What would you set against a phenylalanine that a helix holds out toward its partner, with a second phenylalanine close by and leucines around them? That is the problem posed by our target, a DB domain-containing protein (a domain of unknown function) from Spiruromorpha, a group of parasitic roundworms. The sequence may be only one domain of the protein.

The target: MMHMLPYQLLMKNLFNPFLVVAQCCSKEYAECCSESVDFAKPLRCDGMKLETRIDVTLCIQKAMHGEYQSMLNLTDTVCCDVFADDDNDVKEYCLTECITVMQIPTLKNEEKLKRIEECRRINPLYKCFNRCLQWLHNSTEYEPLVFEQECSIKLKMLPGKIYIGPEIE

We begin with a minibinder of 84 residues: MKLSPEQQRLKRAGLEIMRSDDPDDRDFLIDLLKEFMEIDDVDEVIRILKRALDRVSDDNPRIALFLKAFIQMFERRADDDDDD

Predicted starting complex, target first:
């Protein structure tokens, strides 16, 4: 009885994180990746190039949660820009939260979307974020994004140039 | 998420394996952990760990340290159960 419970806790809290880091992260990033996985932190390792960061984040997500057709990835972070022009988001709270959760590989899609939706009590621009995601996943490479009138913003990035990562404040 | 001293030792030893220049060390860790995901019997896990330790004991100190930390974690709990 007691062996069963401690072993299951060990598998969940220690073994699975070891396996994930060992499979997804090179030796120079092992400690940084371990911190991100153990404490649900954004994956922000010193010296990690953007291309590697995209690959490692996706590897961790797949290892933790399995592969899903609609899995969010770091290139989807460009859609956080819908919150940049929100007059009701004076402190850029939702923009910052959106960028942050997209970088946390241990969060499931549902958890990421919930945190983005709930960055404020009422988040009317959340539907605009979802519209942007649909456009990114379904559009042809250079087809412009067309928003509903309440989503009247312009993304700063063209298709093929993806803004990723925290903005330095 | 507070780890016991035994769990912290195991985590540190595992990180040292992941930092190894020898990719066989990392592969050993991955293979071992995948095998344990399929096992429900703690006594079988301990037997596997002790066999592995006997094979690598002096040849690979990083792996030996990890295996010892793992075995000690389970044997520490057995000692607690034997308390008078």
């Amino acid at each position: 009885m007691m062996h069963m419970l401690p072993y299951q806790l060990l598998m969940k809290n220690l073994f699975n994180p070891f396996l994930v880091v060992a499979q997804c992260c090179s030796k120079e990033y092992a400690e940084c990746c371990s911190e991100s996985v153990d404490f649900a932190k954004p994956l922000r390792c010193d010296g990690m190039k953007l291309e590697t960061r995209i690959d490692v984040t996706l590897c961790i997500q797949k290892a933790m949660h399995g592969e899903y057709q609609s899995m969010l990835n770091l290139t989807d972070t460009v859609c956080c820009d819908v919150f940049a022009d929100d007059d009701n988001d004076v402190k850029e709270y939702c923009l910052t939260e959106c960028i942050t959760v997209m970088q946390i590989p241990t969060l499931k899609n549902e958890e990421k979307l919930k945190r983005i939706e709930e960055c404020r009590r009422i988040n009317p621009l959340y539907k605009c974020f979802n519209r942007c995601l649909q456009w990114l996943h379904n559009s042809t490479e250079y087809e412009p994004l067309v928003f509903e009138q309440e989503c009247s913003i312009k993304l700063k990035m063209l298709p093929g140039k993806i803004y990723i990562g925290p903005e330095i404040e | 998420m507070k780890l016991s001293p035994e769990q912290q030792r195991l985590k540190r030893a595992g990180l040292e394996i992941m930092r190894s220049d020898d990719p066989d060390d990392r592969d050993f860790l991955i293979d071992l952990l995948k095998e344990f995901m399929e096992i429900d019997d703690v006594d079988e896990v301990i037997r596997i760990l002790k066999r592995a330790l006997d094979r690598v004991s002096d040849d690979n100190p990083r792996i030996a340290l990890f295996l010892k930390a793992f075995i000690q974690m389970f044997e520490r709990r057995a000692d607690d159960d034997d308390d008078d």

The phenylalanine is the target's F18. Near it lie the target's F15, L14, L19 and A22, with Y7 toward one side and the charged K27, E31 and D38 toward another. The starting binder brings its L10, K11, M18 and L33 to F18. Everything here, structures and binding outcomes alike, is computed; none of it is measured. Mutations enter the baseline only when a mutant is predicted to bind better than the best design so far.

Take L3W and R19K together. Binder L3, in the loop before helix 1, has no steady target contact; R19, in helix 1, forms a salt bridge with target E31. Predict the direction in which the pair shifts affinity for the target.

Upward; affinity likely rises, and both mutations join the baseline. W3 now packs on target D38, and K19 keeps the salt bridge, since lysine is also positive. The new tryptophan contact may help, but the two mutations are not separated.

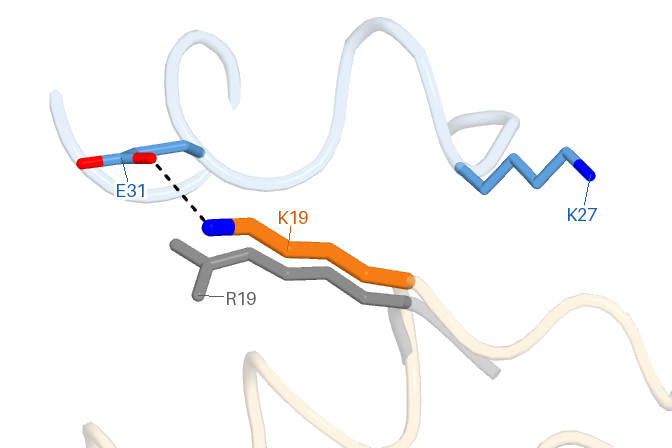
R19K near target K27 and E31, with the old side chain gray, the new one orange and the target's residues blue. Each close-up shows one of several predicted models, with close polar atoms joined by dashes; some don't hold up in repeat predictions, and the text doesn't count them.

Next, K34Y in helix 2 and F70W in helix 4. K34 packs on target L19, and F70 on target F15. Should I expect this mutant to boost binding?

No, expect a decline. Yet Y34 still packs on L19 and adds a hydrogen bond to target Q23, while W70 still packs on F15. The contacts don't explain the loss.

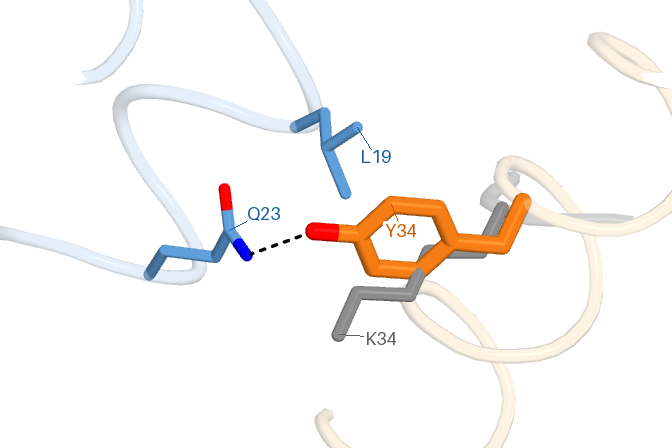
K34Y beside target L19 and Q23.

Now three mutations: R26G, D40P and F74M. The side chain of R26, in helix 2, hydrogen-bonds to the backbone of target A22 and C25. D40, in a loop, only grazes Y7 and Q8, and F74, in helix 4, packs on Y7. Is this mutant likely to be harmful to binding?

Yes, likely very harmful. The model gives no trustworthy placement, so new contacts can't be read. Glycine has no side chain to replace arginine's hydrogen bonds, which may be part of the reason.

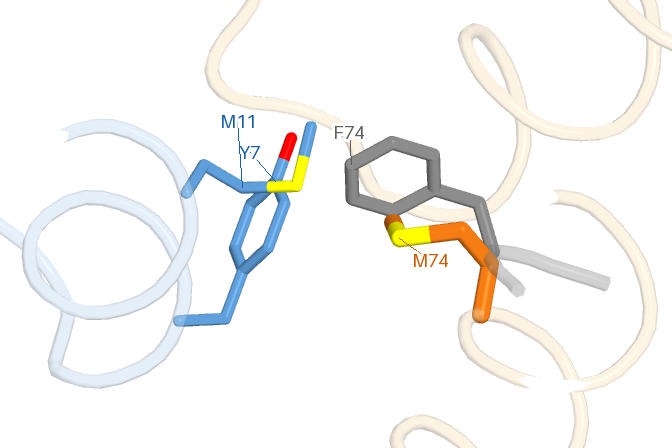
F74M near target Y7 and M11.

R26G returns, this time with K19R. K19 holds its salt bridge with target E31, and R26 its bonds to the backbone of A22 and C25. Does this mutant make a weaker binder of the target?

Yes, much weaker, by prediction. Again the pose is too uncertain to read. Because arginine keeps the positive charge at 19, suspicion falls on the lost R26, though the pair doesn't prove it.

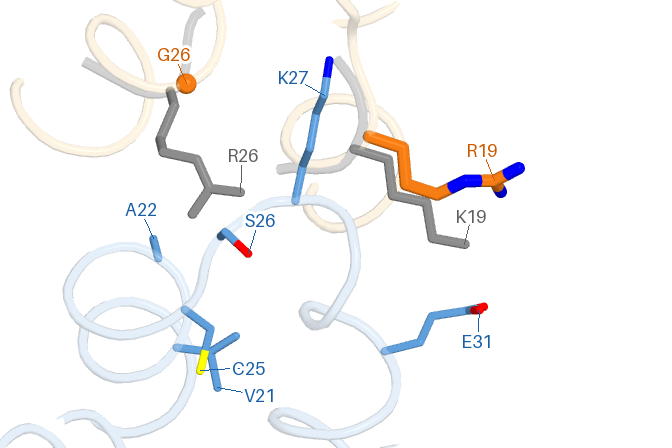
R26G and K19R, with target V21, A22, C25, S26, K27 and E31.

Turn to K11Y in helix 1 and F70L in helix 4. K11 packs on target F18, hydrogen-bonds to S34 and forms a salt bridge with D38; F70 packs on F15. Does this mutant leave binding unchanged?

No, predicted binding goes down sharply. Y11 touches F18, S34 and D38, even hydrogen-bonding to D38, and L70 stays on F15. But tyrosine lacks lysine's positive charge, so the salt bridge is gone, a plausible cost.

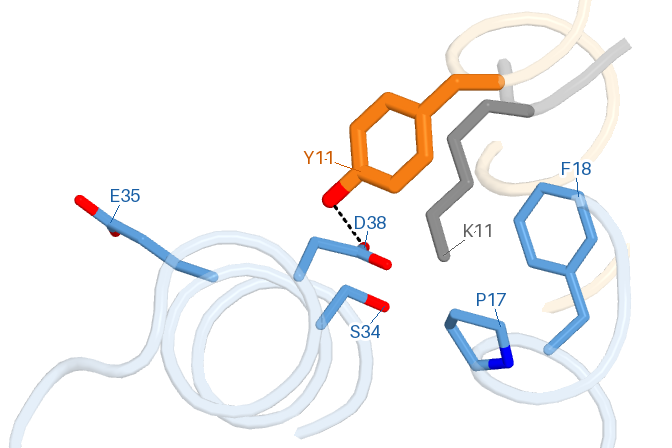
K11Y facing target P17, F18, S34, E35 and D38.

What about D21P and D40E, both in loops? D21 forms a salt bridge with target K27, while D40 barely reaches Y7 and Q8. Predict the direction in which they shift affinity.

Downward; affinity likely drops. P21 makes only slight contact with K27, and E40 brushes L5, Y7 and Q8. Proline carries no charge to pair with the lysine, which may account for some of the loss.

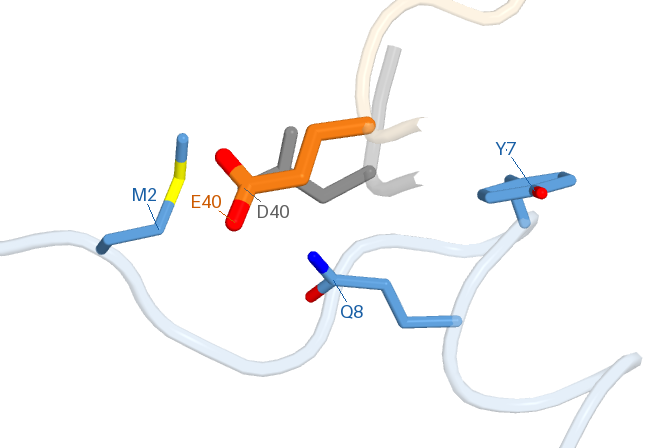
D40E near target M2, Y7 and Q8.

Consider I30R in helix 2 with D41E in the loop after it. I30 packs on target L19, A22 and Q23; D41 has no steady contact. Should I expect a boost?

No, expect a steep decline. No new contacts can be trusted here. A likely reason is that arginine puts a charge where isoleucine met largely greasy neighbors.

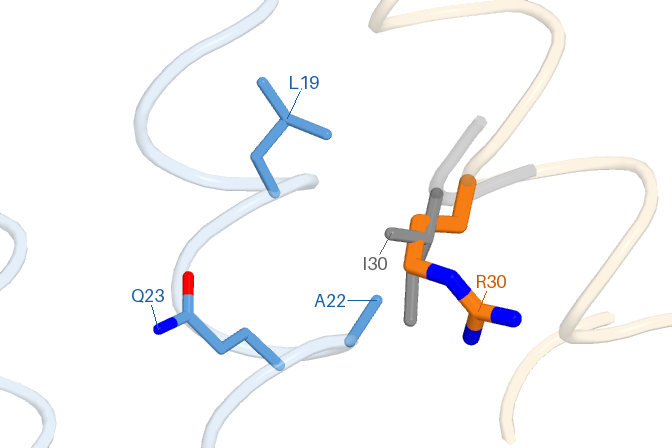
I30R against target L19, A22 and Q23.

Three mutations again: M18L, I30V and F74L. M18, in helix 1, packs on target F18, V21, A22 and A30. I30 packs on L19, A22 and Q23, and F74 on Y7. Is this mutant likely to be harmful to binding?

No, likely beneficial, and all three enter the baseline. L18 keeps F18, V21 and A22, V30 keeps L19, and L74 just grazes Y7 and M11. Elsewhere, K11 gains contact with L14 and F70 with M11. All three replacements stay nonpolar, which suits these neighbors, but the contacts can't divide the credit among them.

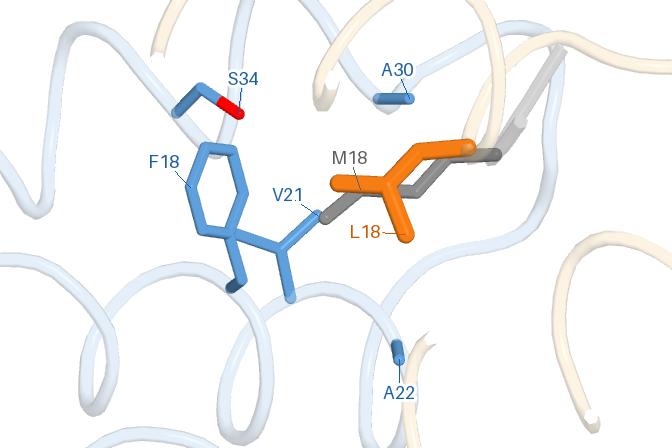
M18L with target F18, V21, A22, A30 and S34.

Now L33R and F70T. L33, in helix 2, packs on target F15, F18 and L19; F70 packs on M11 and F15. Does this mutant make a weaker binder?

Yes, far weaker, by prediction. R33 holds only L19, and T70 only F15. The likely trouble is a charged side chain at 33 and a smaller, more polar one at 70, both facing oily residues.

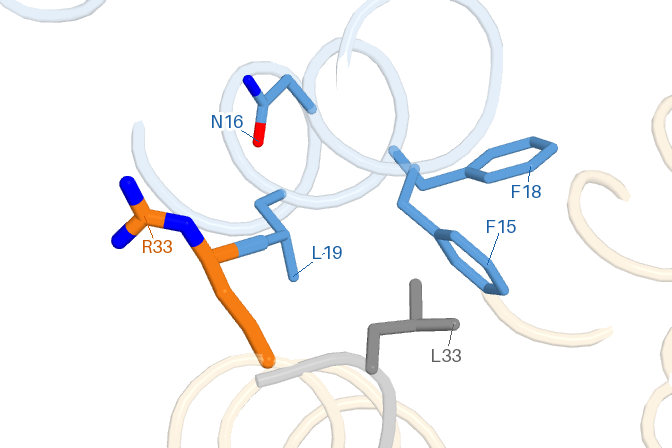
L33R near target F15, N16, F18 and L19.

Helix 1 next: L15F with K19L. L15 packs on target A30 and E31, and K19 forms its salt bridge with E31. Does this leave binding unchanged?

No, predicted binding goes down by a wide margin. F15 of the binder moves to target F18, V21 and S34, while L19 packs on A22 and K27. Leucine can't keep a salt bridge with E31, one possible cause.

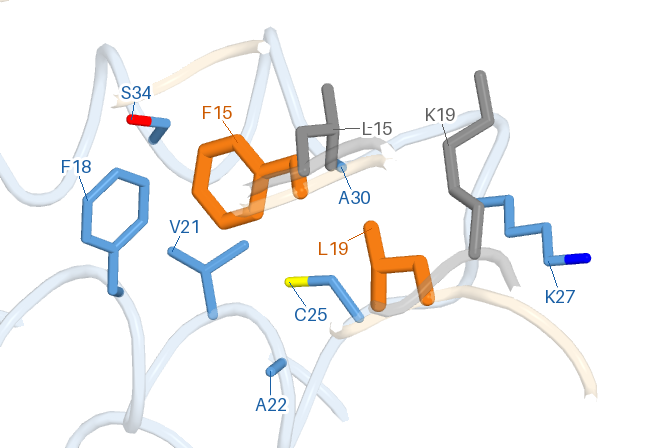
L15F and K19L beside target F18, V21, A22, C25, K27, A30 and S34, with the old binder laid onto the new pose.

Three more: K11H, L18V and I39Y. K11 packs on target L14 and F18, hydrogen-bonds to the backbone of L14 and pairs with D38. L18 packs on F18, V21 and A22, and I39, in a loop, barely meets Y7. Predict the direction.

Downward; affinity likely drops a long way. The new interface is unresolved. Histidine is less reliably charged than lysine and valine is smaller than leucine; either may matter.

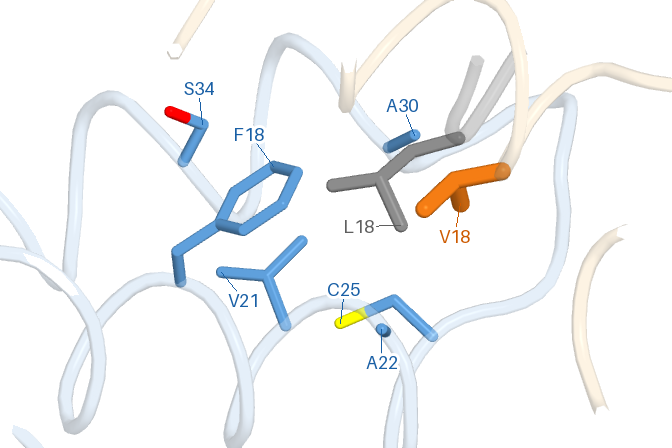
L18V near target F18, V21, A22, C25, A30 and S34.

Then K11Y, L15M and D21Y. K11 keeps the contacts just described, L15 packs on target A30 and E31, and D21 pairs with K27. Should I expect a boost?

No, expect a large decline. The model can't settle the pose. Tyrosine at 11 and 21 removes two charges that had partners, which is probably costly.

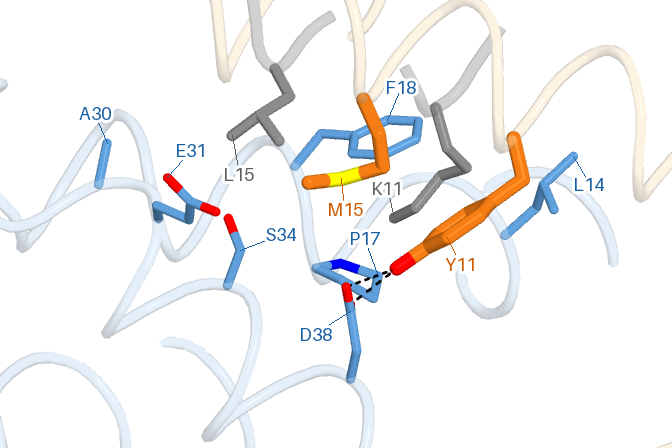
K11Y and L15M, with target L14, P17, F18, A30, E31, S34 and D38.

Try L29V in helix 2 with I39A in the loop that follows. L29 has no steady target contact, and I39 hardly meets Y7. Is this mutant likely to be harmful?

No, likely beneficial, and both mutations join the baseline. V29 packs on target F18; A39 packs on Y7, and its backbone hydrogen-bonds to Q8. W3 also reaches N13, and F66 reaches F15, though K11 loses F18. The added contacts may explain the gain, without showing which mutation matters more.

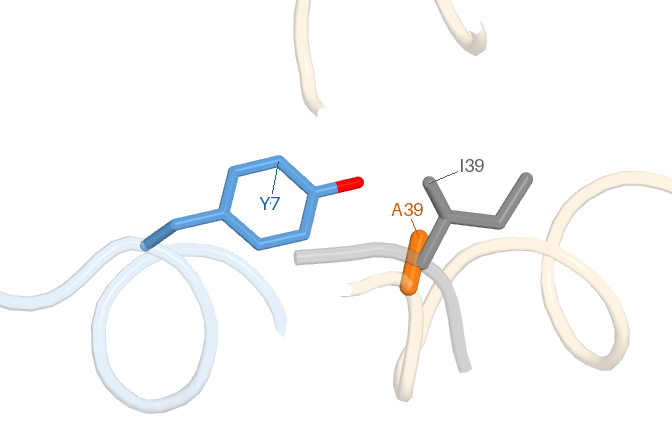
I39A beside target Y7.

R26 is tested again, as R26E, alongside F66A in helix 4. R26 packs on target A22 and bonds to the backbone of A22 and C25; F66 packs on F15. Does this mutant make a weaker binder?

Yes, much weaker, by prediction. Its contacts can't be read with confidence. Glutamate reverses the charge and alanine gives up an aromatic ring, so either could contribute.

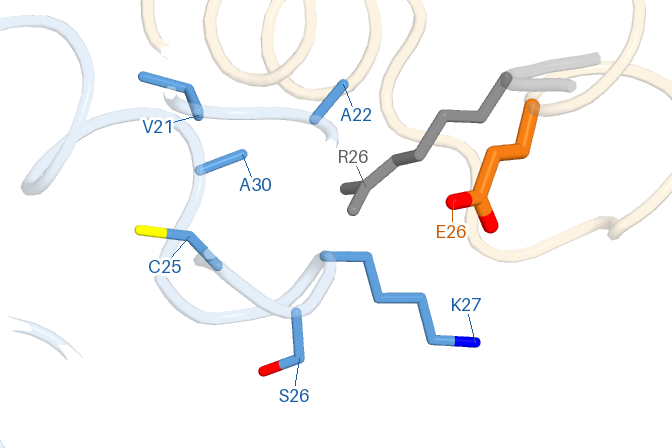
R26E near target V21, A22, C25, S26, K27 and A30, with the variant laid onto the earlier design's pose.

Stay in helix 1 for L10G and G14A. L10 packs on target F15, while G14 barely meets F18. Does this leave binding unchanged?

No, predicted binding goes down heavily. A14 now packs on F18, but G10 has no steady contact, and K19 loses its salt bridge with E31. Glycine offers no side chain for F15, a likely part of the problem.

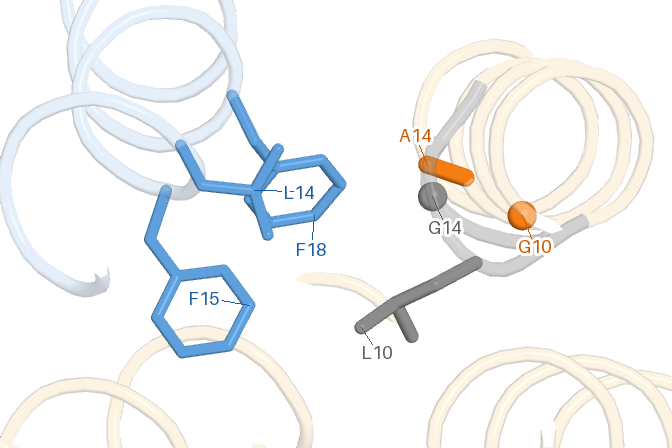
L10G and G14A facing target L14, F15 and F18.

Next, I17F, R26V and L33N. I17 packs on target F18; R26 holds A22 and the backbone of A22 and C25; L33 packs on F15, F18 and L19. Predict the direction.

Downward; affinity likely falls far. No dependable pose emerges. Valine can't make arginine's hydrogen bonds, and asparagine is polar where leucine was greasy, so both are suspects.

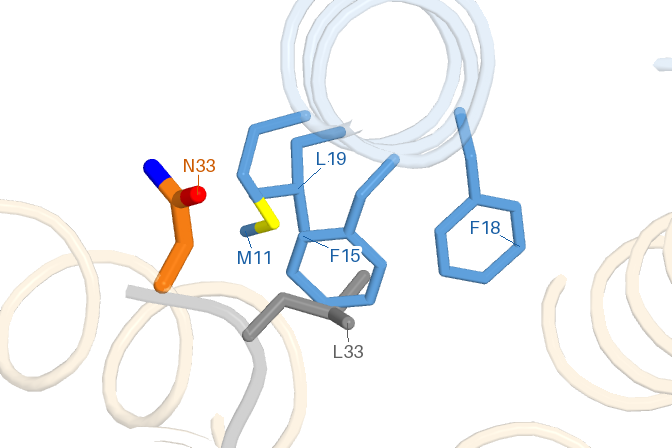
L33N near target M11, F15, F18 and L19.

Now L18F and D21P. L18 packs on target F18, V21 and A22, and D21 pairs with K27. Should I expect a boost?

No, expect a marked decline. F18 of the binder keeps those three contacts and adds A30, but P21 only brushes K27. The lost charge pair may outweigh the extra packing.

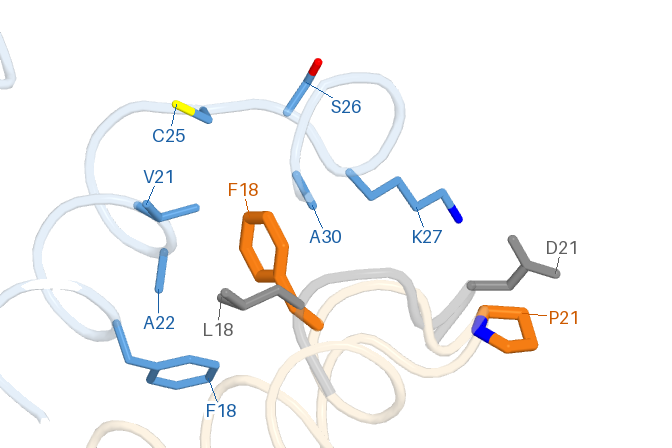
L18F and D21P with target F18, V21, A22, C25, S26, K27 and A30.

So the baseline stands as the overall best, carrying L3W, M18L, R19K, L29V, I30V, I39A and F74L. It is predicted to bind far better than the start.

The final design: MKWSPEQQRLKRAGLEILKSDDPDDRDFVVDLLKEFMEADDVDEVIRILKRALDRVSDDNPRIALFLKAFIQMLERRADDDDDD

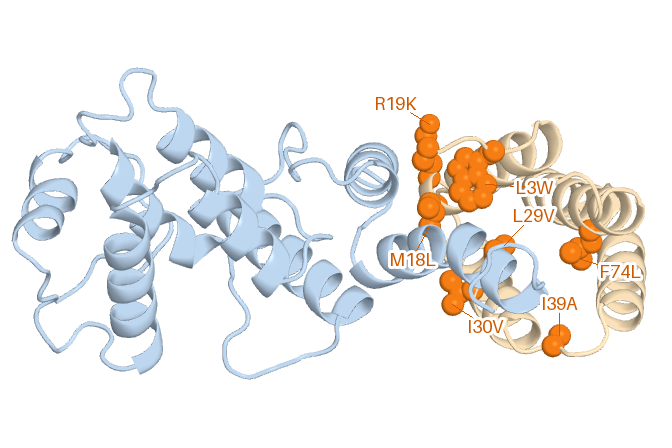
The whole final complex, target pale blue and binder pale orange, with the side chains that differ from the start as orange spheres.

What, then, does this target want from a binder? The predictions favor nonpolar side chains around target F15, F18 and L19: leucine at binder 10, 18 and 33, and valine at 29 and 30. Polar or charged replacements at 30 and 33 appear only in mutants predicted to be far worse. At 66 and 70, keep phenylalanine against F15; every replacement tried there sits in a losing mutant, even tryptophan at 70.

They also favor matched charges: K11 with target D38, K19 with E31, D21 with K27. Arginine may serve at 19 too, as it does in the start. Keep R26 for the backbone of A22 and C25; glycine, glutamate and valine all coincide with large predicted losses. Near Y7, alanine at 39 and leucine at 74 fit the best design. Avoid trading a paired charge for packing alone, and avoid glycine where a side chain does the work. Hold all this with some doubt, because every mutant combines mutations, and no single position is ever tested alone.